Substitutions in a nanobody against an ABM domain-containing protein

The target was an ABM domain-containing protein from Actinomycetota. The site lay on two helical stretches and an adjoining loop, where a largely nonpolar surface was bordered by acidic and amide side chains.

Target sequence: MFCVISQWTATEDLSDELEATVQNAFVPGIMALGAVSVHFVETDERSMQVVTVYPDEETANVAREKQEAIRAQAVDQMPVQYVGEVRGRVFANG

Starting nanobody: QVQLQESGGGLVQAGGSLRLSCAASGNTLSLLYMGWYRQAPGKEREFVAAIILGVTILYADSVKGRFTISRDNAKNTVYLQMNSLKPEDTAVYYCASLKGLYWGQGTQVTVSS

The two are predicted to dock like this:
């Protein structure tokens, strides 16, 4: 398994409408790229990480351009800013 | 609040084509996932196609290669081009946003043999 973790900040508090948009548009959009799972995690006030797990590094690499396009949509449509990402092999999991 | 209005249904012979339209209005965030579902008499509503975030297009296996979903962002309208229609495509077709959080009223498609 291979993981992509992106860091984000928000310019306003997360509303129910914004949560529904993430759950019903961004989650399925990322899952359609071949991810095993995706998690949107609030790590602090107006700080978030998006944890995307792919079955292997090749799948993550093939998905990269489309995942970046989804991020551009998020910046354009949602009150968020993209900070950056890290990528790595999942060496242990439950 | 989202409103979805389907149009373009009707009667068509097997092998024919039909184009459905869904005019959408309301909250732009709710329009980031637009799709089509269908329900035949006595069956559960099933997924047909979706266009997500302008990036991903998904189809049910039963319609791949025959149906094409597209979107005109200027008109907030989503289309379903249905080609090579079969009697088993007969159903009420529903426009949906956000994986069925919001639904249109449905439009009847009838494919005669």
């Amino acid at each position: 398994m291979f993981c992509v973790i992106s860091q984000w900040t928000a310019t306003e508090d997360l509303s129910d409408e914004l949560e529904a948009t993430v759950q019903n548009a961004f989650v399925p959009g990322i899952m359609a790229l071949g991810a095993v799972s995706v998690h949107f995690v609030e790590t602090d006030e107006r700080s978030m990480q998006v944890v995307t797990v792919y079955p292997d590094e090749e799948t993550a690499n093939v998905a990269r351009e489309k995942q970046e396009a989804i991020r551009a949509q998020a910046v354009d449509q949602m009150p968020v800013q993209y900070v950056g990402e890290v990528r790595g092999r999942v060496f242990a999991n439950g | 609040q989202v409103q979805l209005q389907e149009s373009g249904g009707g009667l068509v012979q097997a092998g024919g084509s039909l184009r459905l339209s869904c005019a959408a209005s309301g909250n732009t965030l709710s329009l980031l996932y637009m799709g089509w579902y269908r329900q035949a008499p006595g069956k559960e509503r099933e997924f047909v196609a979706a266009i997500i975030l302008g990036v991903t297009i998904l189809y049910a296996d039963s319609v791949k290669g025959r149906f094409t979903i597209s979107r005109d962002n200027a008109k907030n309208t989503v289309y379903l081009q249905m080609n090579s229609l079969k009697p088993e495509d007969t159903a009420v077709y529903y426009c949906a946003s956000l994986k069925g959080l919001y639904w249109g009223q449905g439009t009847q498609v009838t494919v005669s043999s």

Every structure and binding effect described here was predicted by computation, not measured. Residues are numbered sequentially along each chain, without an antibody numbering scheme. Each step altered the nanobody and was compared with the running best, initially the starting design.

Step 1. In p.Leu29Ile/p.Ile52Val/p.Leu98Ile, three binder loops changed together. Leu29 (CDR1) had lain against target Glu17, Thr21 and Gln77, Ile52 (CDR2) against Pro28 and Gly29, and Leu98 (CDR3) against Asn24. The variant came out far behind in the prediction. It had no reliable pose, and no single substitution could be blamed.

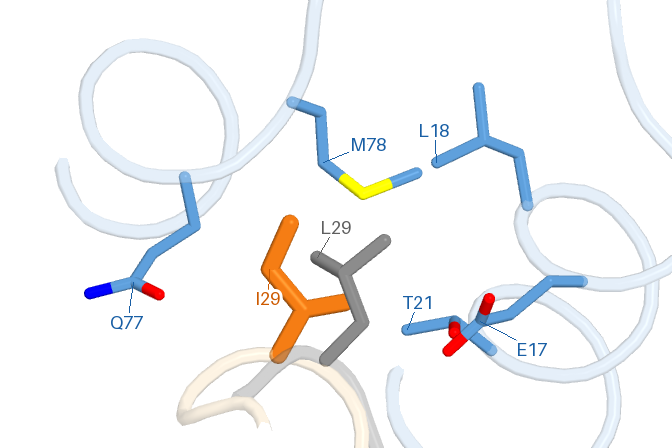
The p.Leu29Ile substitution near target Glu17, Thr21 and Gln77, with the old side chain gray, the new one orange and target residues blue. Throughout, dashed lines are the polar contacts of just the one model drawn; some don't hold up in repeat predictions, and the text doesn't count them.

Step 2. On its own, p.Leu29Ile reshaped the side chain touching target Glu17, Thr21 and Gln77. Predicted binding was much weaker. The complex could not be modelled with confidence; isoleucine branches nearer the backbone than leucine, which this design may have accommodated poorly.

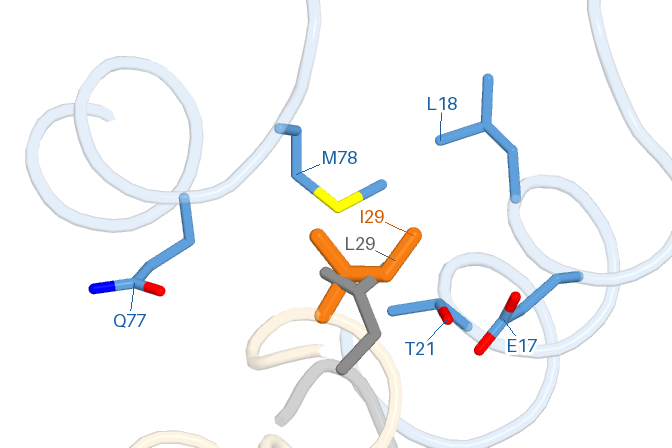
The p.Leu29Ile substitution beside target Glu17, Leu18 and Thr21.

Step 3. With p.Leu32Phe, a ring replaced the CDR1 leucine resting on target Phe26 and Gln77. This was expected to hurt. Phenylalanine added target Thr21 and Met78, and binder Leu29 also reached Met78, but Leu29 lost Glu17, Leu53 lost Ala25 and Leu58 lost Ala32. The extra bulk may have displaced other parts of the binder.

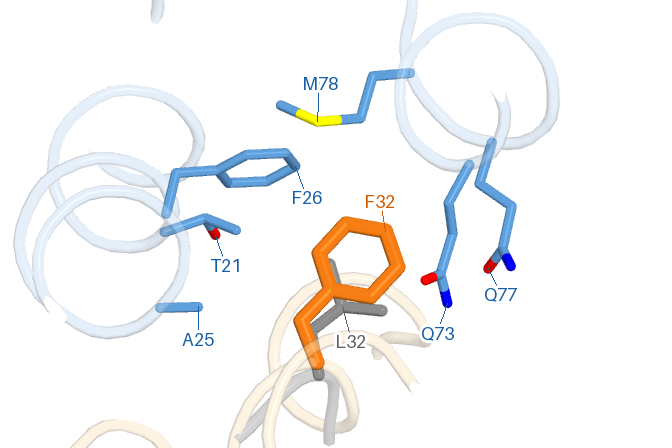
The p.Leu32Phe substitution among target Thr21, Phe26, Gln77 and Met78.

Step 4. The combination p.Leu29Phe/p.Ile52Tyr/p.Lys99Thr altered the residues touching target Glu17, Thr21 and Gln77 (Leu29), Pro28 and Gly29 (Ile52), and Asn24 and Pro28 (Lys99, in CDR3). The variant was predicted to bind far more weakly. No dependable pose emerged. Crowding by two rings and loss of lysine's reach were both possible causes.

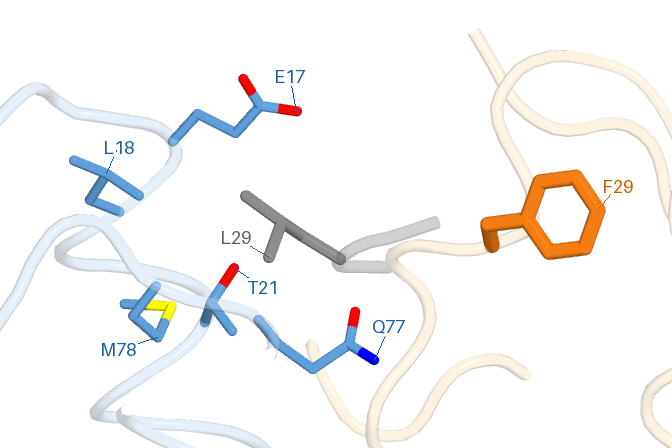
The p.Leu29Phe substitution, laid onto the earlier design's pose, near target Glu17, Thr21 and Gln77.

Step 5. The substitution p.Leu32Ile kept the size of the side chain on target Phe26 and Gln77 but moved its branch. It fell far behind in the prediction. Without a trustworthy pose, one could only infer that shape mattered here as well as hydrophobicity.

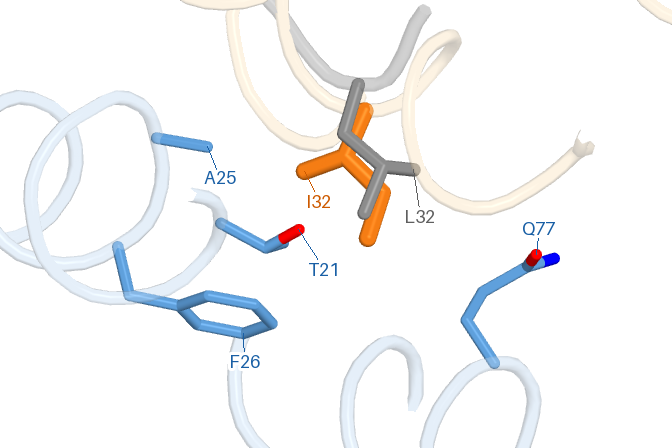
The p.Leu32Ile substitution near target Phe26 and Gln77.

Step 6. In CDR1, p.Tyr33Thr removed a ring that lay across target Asn24, Ala25 and Pro28. It was expected to hurt greatly. The binder's placement became uncertain, perhaps because threonine was too short to cover that stretch of helix.

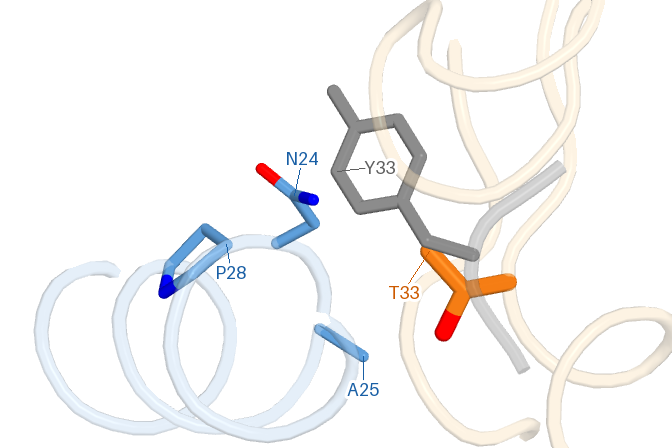
The p.Tyr33Thr substitution facing target Asn24, Ala25 and Pro28.

Step 7. In p.Thr28Ile/p.Leu32Val/p.Leu58Ile, CDR1 Thr28 had only grazed target Gln77, Leu32 had rested on Phe26 and Gln77, and CDR2 Leu58 on Ala32. Much weaker binding was predicted. No reliable complex resulted. Valine shares isoleucine's early branch, so step 5 made position 32 a suspect, though it was not isolated.

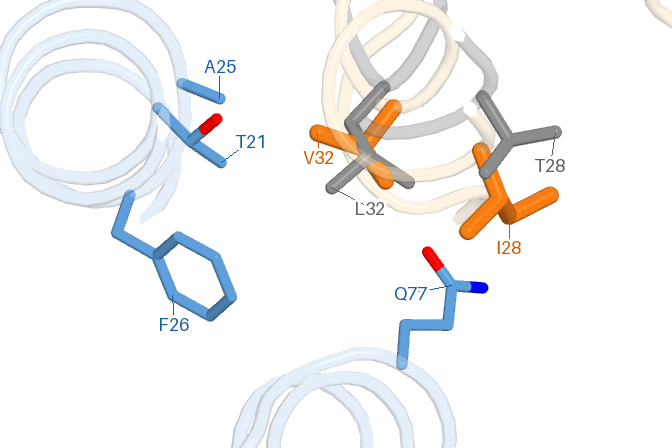
The p.Thr28Ile and p.Leu32Val substitutions near target Phe26 and Gln77.

Step 8. With p.Leu29Tyr/p.Val55Ala/p.Leu101Ser, one side chain grew and two shrank. Leu29 had met target Glu17, Thr21 and Gln77, CDR2 Val55 had met Lys66, Ala69 and Ile70, and CDR3 Leu101 had brushed Asn24. The prediction put this variant far behind. Its pose was too uncertain to separate the three effects.

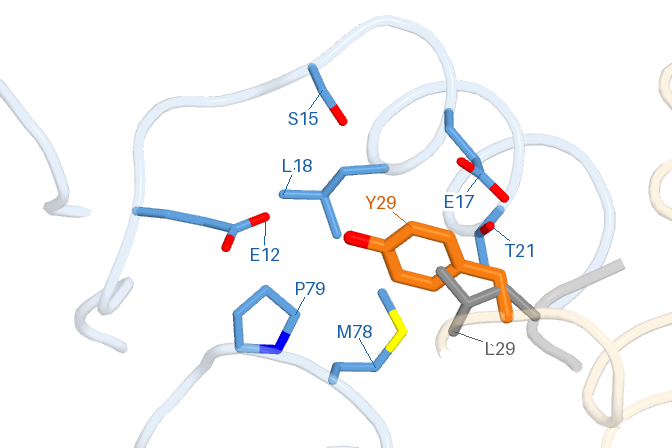
The p.Leu29Tyr substitution near target Glu17, Leu18, Thr21 and Met78.

Step 9. The substitution p.Leu53Val shortened the CDR2 residue seated on target Ala25, Phe26 and Ile70. It was predicted to bind more weakly. There was no convincing pose, but valine plausibly fell short of bridging this nonpolar patch between the helices.

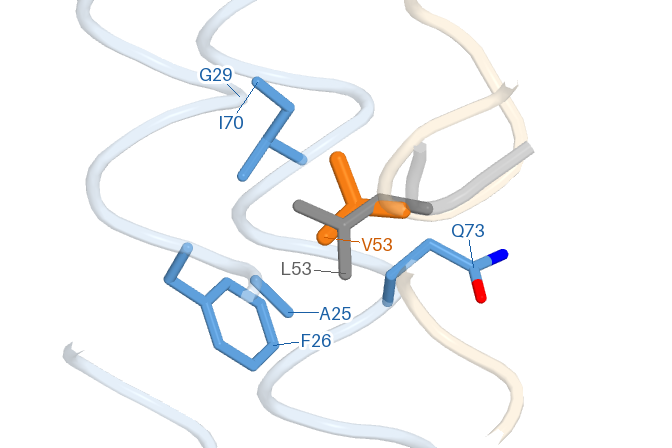
The p.Leu53Val substitution near target Ala25, Phe26 and Ile70.

Step 10. In p.Thr56Ile/p.Leu58Glu/p.Lys99Arg, both CDR2 residues had touched target Ala32, and Lys99 had touched Asn24 and Pro28. The trio came out ahead in the prediction and became the running best. Arg99 hydrogen-bonded to target Asn24 and the backbone of Gln23 while keeping Pro28. Glu58 stayed on Ala32, and Ile56 brushed Gly29, Ala32, Leu33 and Lys66. Elsewhere, binder Leu29 lost Thr21, Ile52 lost Gly29 and Val55 lost Lys66. Arginine's several hydrogen-bond donors may have helped, but the credit belonged to the set.

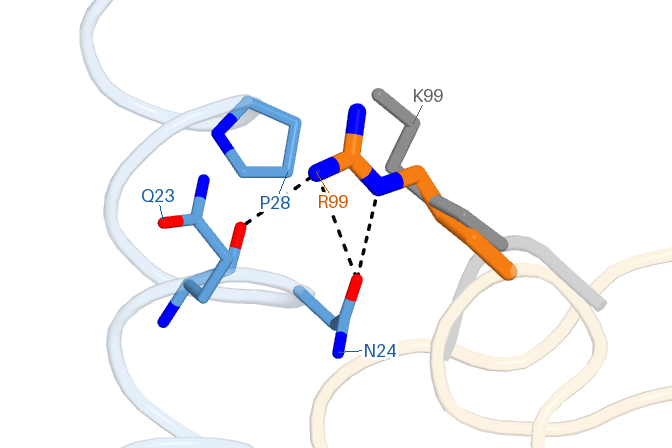
The p.Lys99Arg substitution beside target Gln23, Asn24 and Pro28.

Step 11. With p.Thr28Arg, a long, charged side chain replaced one that scarcely reached target Gln77. Predicted binding was about the same, so the running best stood. Arg28 lay against Gln77 and hydrogen-bonded to it, and binder Leu29 gained Met78, but Arg99 lost its bond to the Gln23 backbone. Gain and loss may have cancelled.

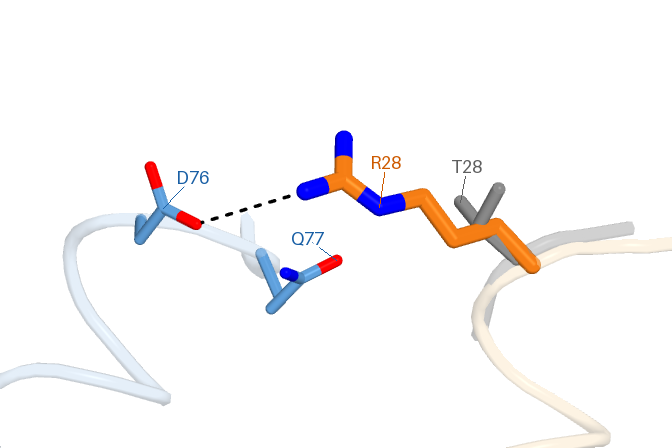
The p.Thr28Arg substitution near target Asp76 and Gln77.

Step 12. In this newer background, p.Leu32Phe replaced the leucine on target Phe26 and Gln77. It came out behind in the prediction. The ring again added Thr21 and Met78, and CDR2 gained some packing, but binder Leu29 lost Gln77, Tyr33 lost Asn24 and Arg99 lost its Gln23 bond. As in step 3, the ring seemed to gain contacts at other residues' expense.

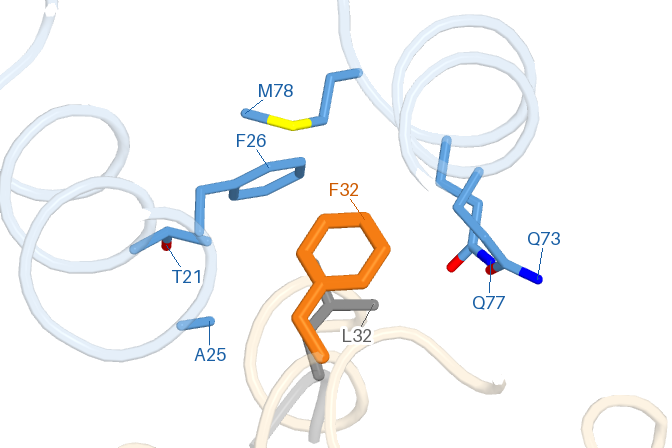
The p.Leu32Phe substitution with target Thr21, Phe26, Gln77 and Met78.

Step 13. The substitution p.Leu29Glu put an acid in place of a leucine that now packed only on target Gln77. The prediction was essentially unchanged, and glutamate was not kept. Glu29 skimmed Thr21, Gln77 and Met78, while binder Thr28 gained a hydrogen bond to Gln77 and Leu98 reached Thr21. These gains may have offset a small loss of packing.

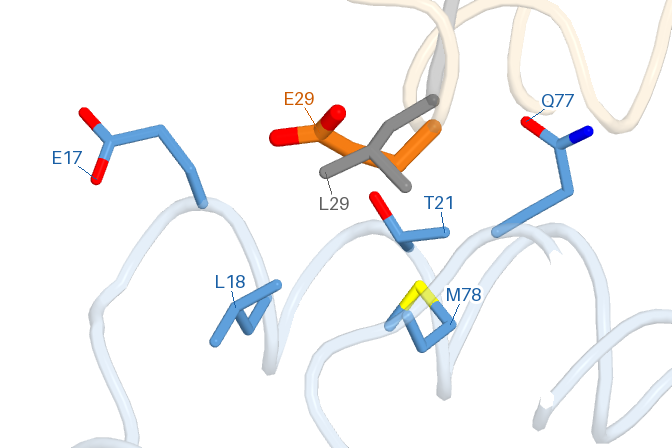
The p.Leu29Glu substitution near target Thr21, Gln77 and Met78.

Step 14. Applied to the running best, p.Leu32Ile again changed the branching against target Phe26 and Gln77. Far weaker binding was predicted. The pose was unreliable, as in step 5, suggesting that the preference for leucine's shape held in both backgrounds.

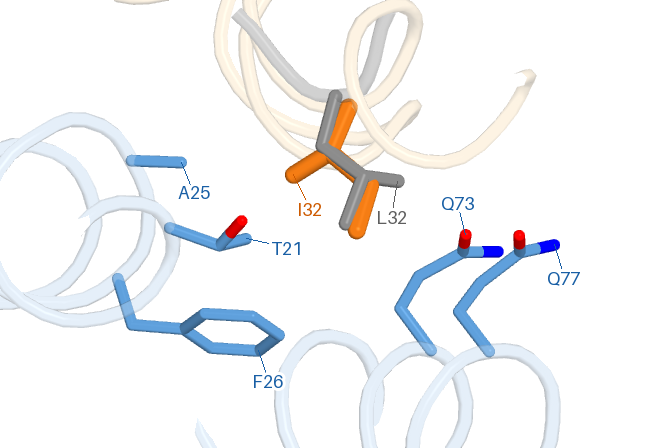
The p.Leu32Ile substitution near target Phe26, Gln73 and Gln77.

Step 15. The substitution p.Leu29Ile returned, now replacing a leucine that packed on target Gln77 alone. This variant was predicted to bind more tightly and became the running best. Ile29 nestled against target Glu17, Leu18, Thr21 and Met78, its backbone hydrogen-bonded to Thr21, and binder Leu98 also gained Thr21. The reversal from step 2 showed that background mattered. The step 10 substitutions may have shifted the binder enough to admit isoleucine.

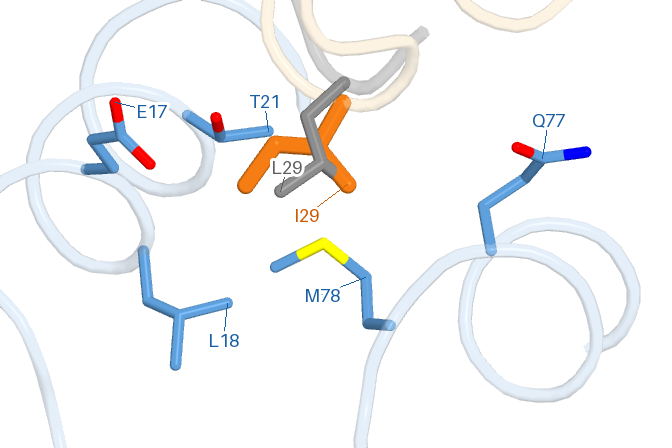
The p.Leu29Ile substitution among target Glu17, Leu18, Thr21 and Met78.

Step 16. With p.Leu53Phe, the side chain on target Ala25, Phe26 and Ile70 was enlarged. It was expected to hurt badly. The ring added Gly29 and Gln73, and binder Thr28 and Ile29 picked up Gln77, but Ile29 lost its backbone bond to Thr21 and Leu32 lost Gln77. Together with step 9, this suggested a space fitted to leucine, where a ring disturbed the seating of CDR1.

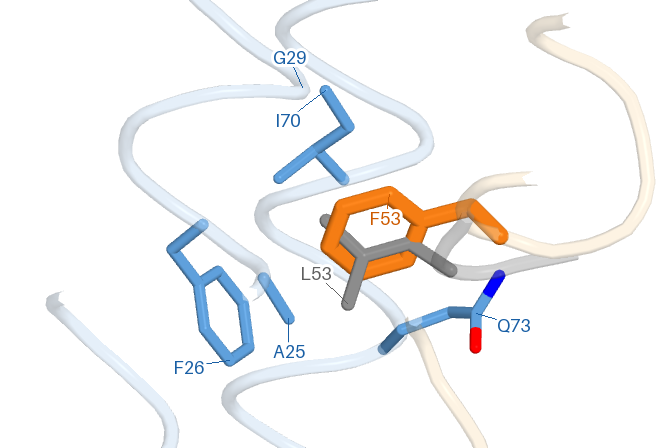
The p.Leu53Phe substitution among target Ala25, Phe26, Gly29, Ile70 and Gln73.

Step 17. In CDR3, p.Leu101Arg replaced a leucine in only glancing contact with target Ala20 and Asn24. It was expected to help and was carried forward. Arg101 formed a salt bridge with target Glu17 and packed on Ala20. Binder Tyr102 also hydrogen-bonded to Glu17, and Ile56 settled on Ala32. Arg99 lost both hydrogen bonds and its Pro28 contact, instead resting on Asn24. Pairing with the acidic Glu17 probably outweighed those losses.

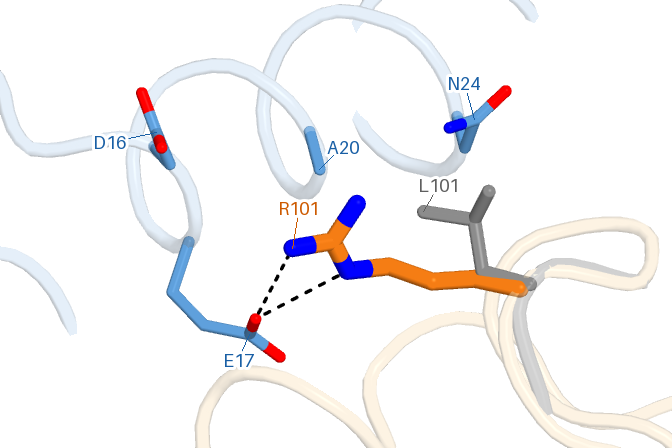
The p.Leu101Arg substitution near target Asp16, Glu17, Ala20 and Asn24.

Step 18. The substitution p.Leu32Gln brought a polar amide to the position touching target Phe26 and Gln77. It came out behind in the prediction. Gln32 hydrogen-bonded to target Gln73 and packed on Thr21 and Gln77, but no longer on Phe26. The bond apparently did not repay the lost nonpolar contact.

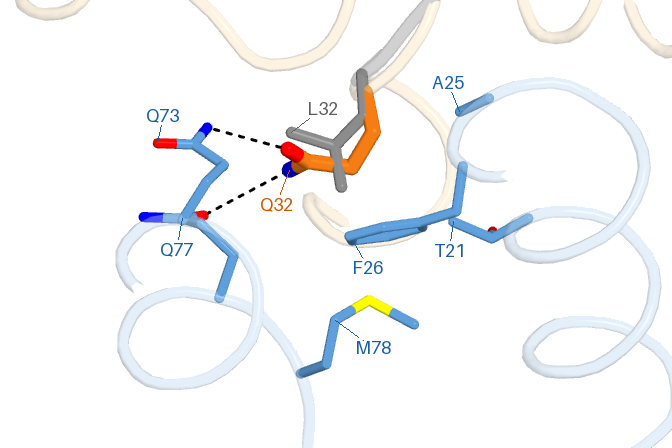
The p.Leu32Gln substitution near target Thr21, Phe26, Gln73 and Gln77.

The best design overall came from step 17 and carried p.Leu29Ile/p.Thr56Ile/p.Leu58Glu/p.Lys99Arg/p.Leu101Arg. Its interface was modelled with confidence, and it was predicted to bind far more tightly than the starting nanobody.

Final nanobody: QVQLQESGGGLVQAGGSLRLSCAASGNTISLLYMGWYRQAPGKEREFVAAIILGVIIEYADSVKGRFTISRDNAKNTVYLQMNSLKPEDTAVYYCASLRGRYWGQGTQVTVSS

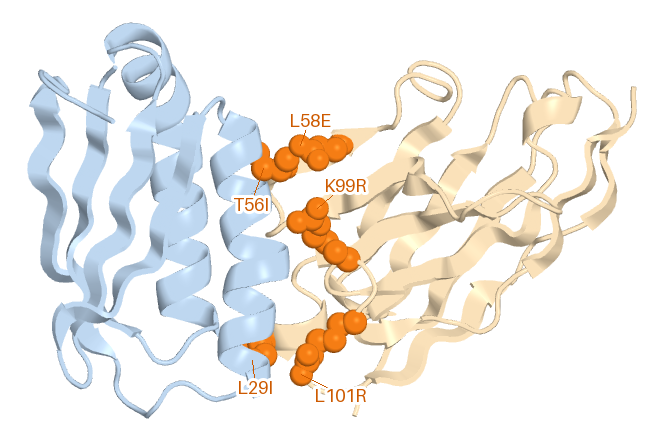
The whole final complex, with the target pale blue, the binder pale orange and the side chains that differ from the start as orange spheres.

For this target, the predictions favored a closely fitted nonpolar core: binder Leu32 on target Phe26 and Gln77, Leu53 on Ala25, Phe26 and Ile70, and the ring of Tyr33 across Asn24, Ala25 and Pro28. At the edge, they favored a positive side chain at binder position 101 to pair with target Glu17, which also accepted hydrogen bonds from binder Ser30 and Tyr102. Binder Ile29 suited the patch around target Leu18, Thr21 and Met78, but only once Ile56, Glu58 and Arg99, themselves favored as a group, were present.

The predictions argued against rings or early-branching side chains at binder positions 32 and 53, a polar amide at 32, and shrinking Tyr33 to threonine. An added contact or hydrogen bond was no guarantee of tighter predicted binding when existing contacts were lost in exchange.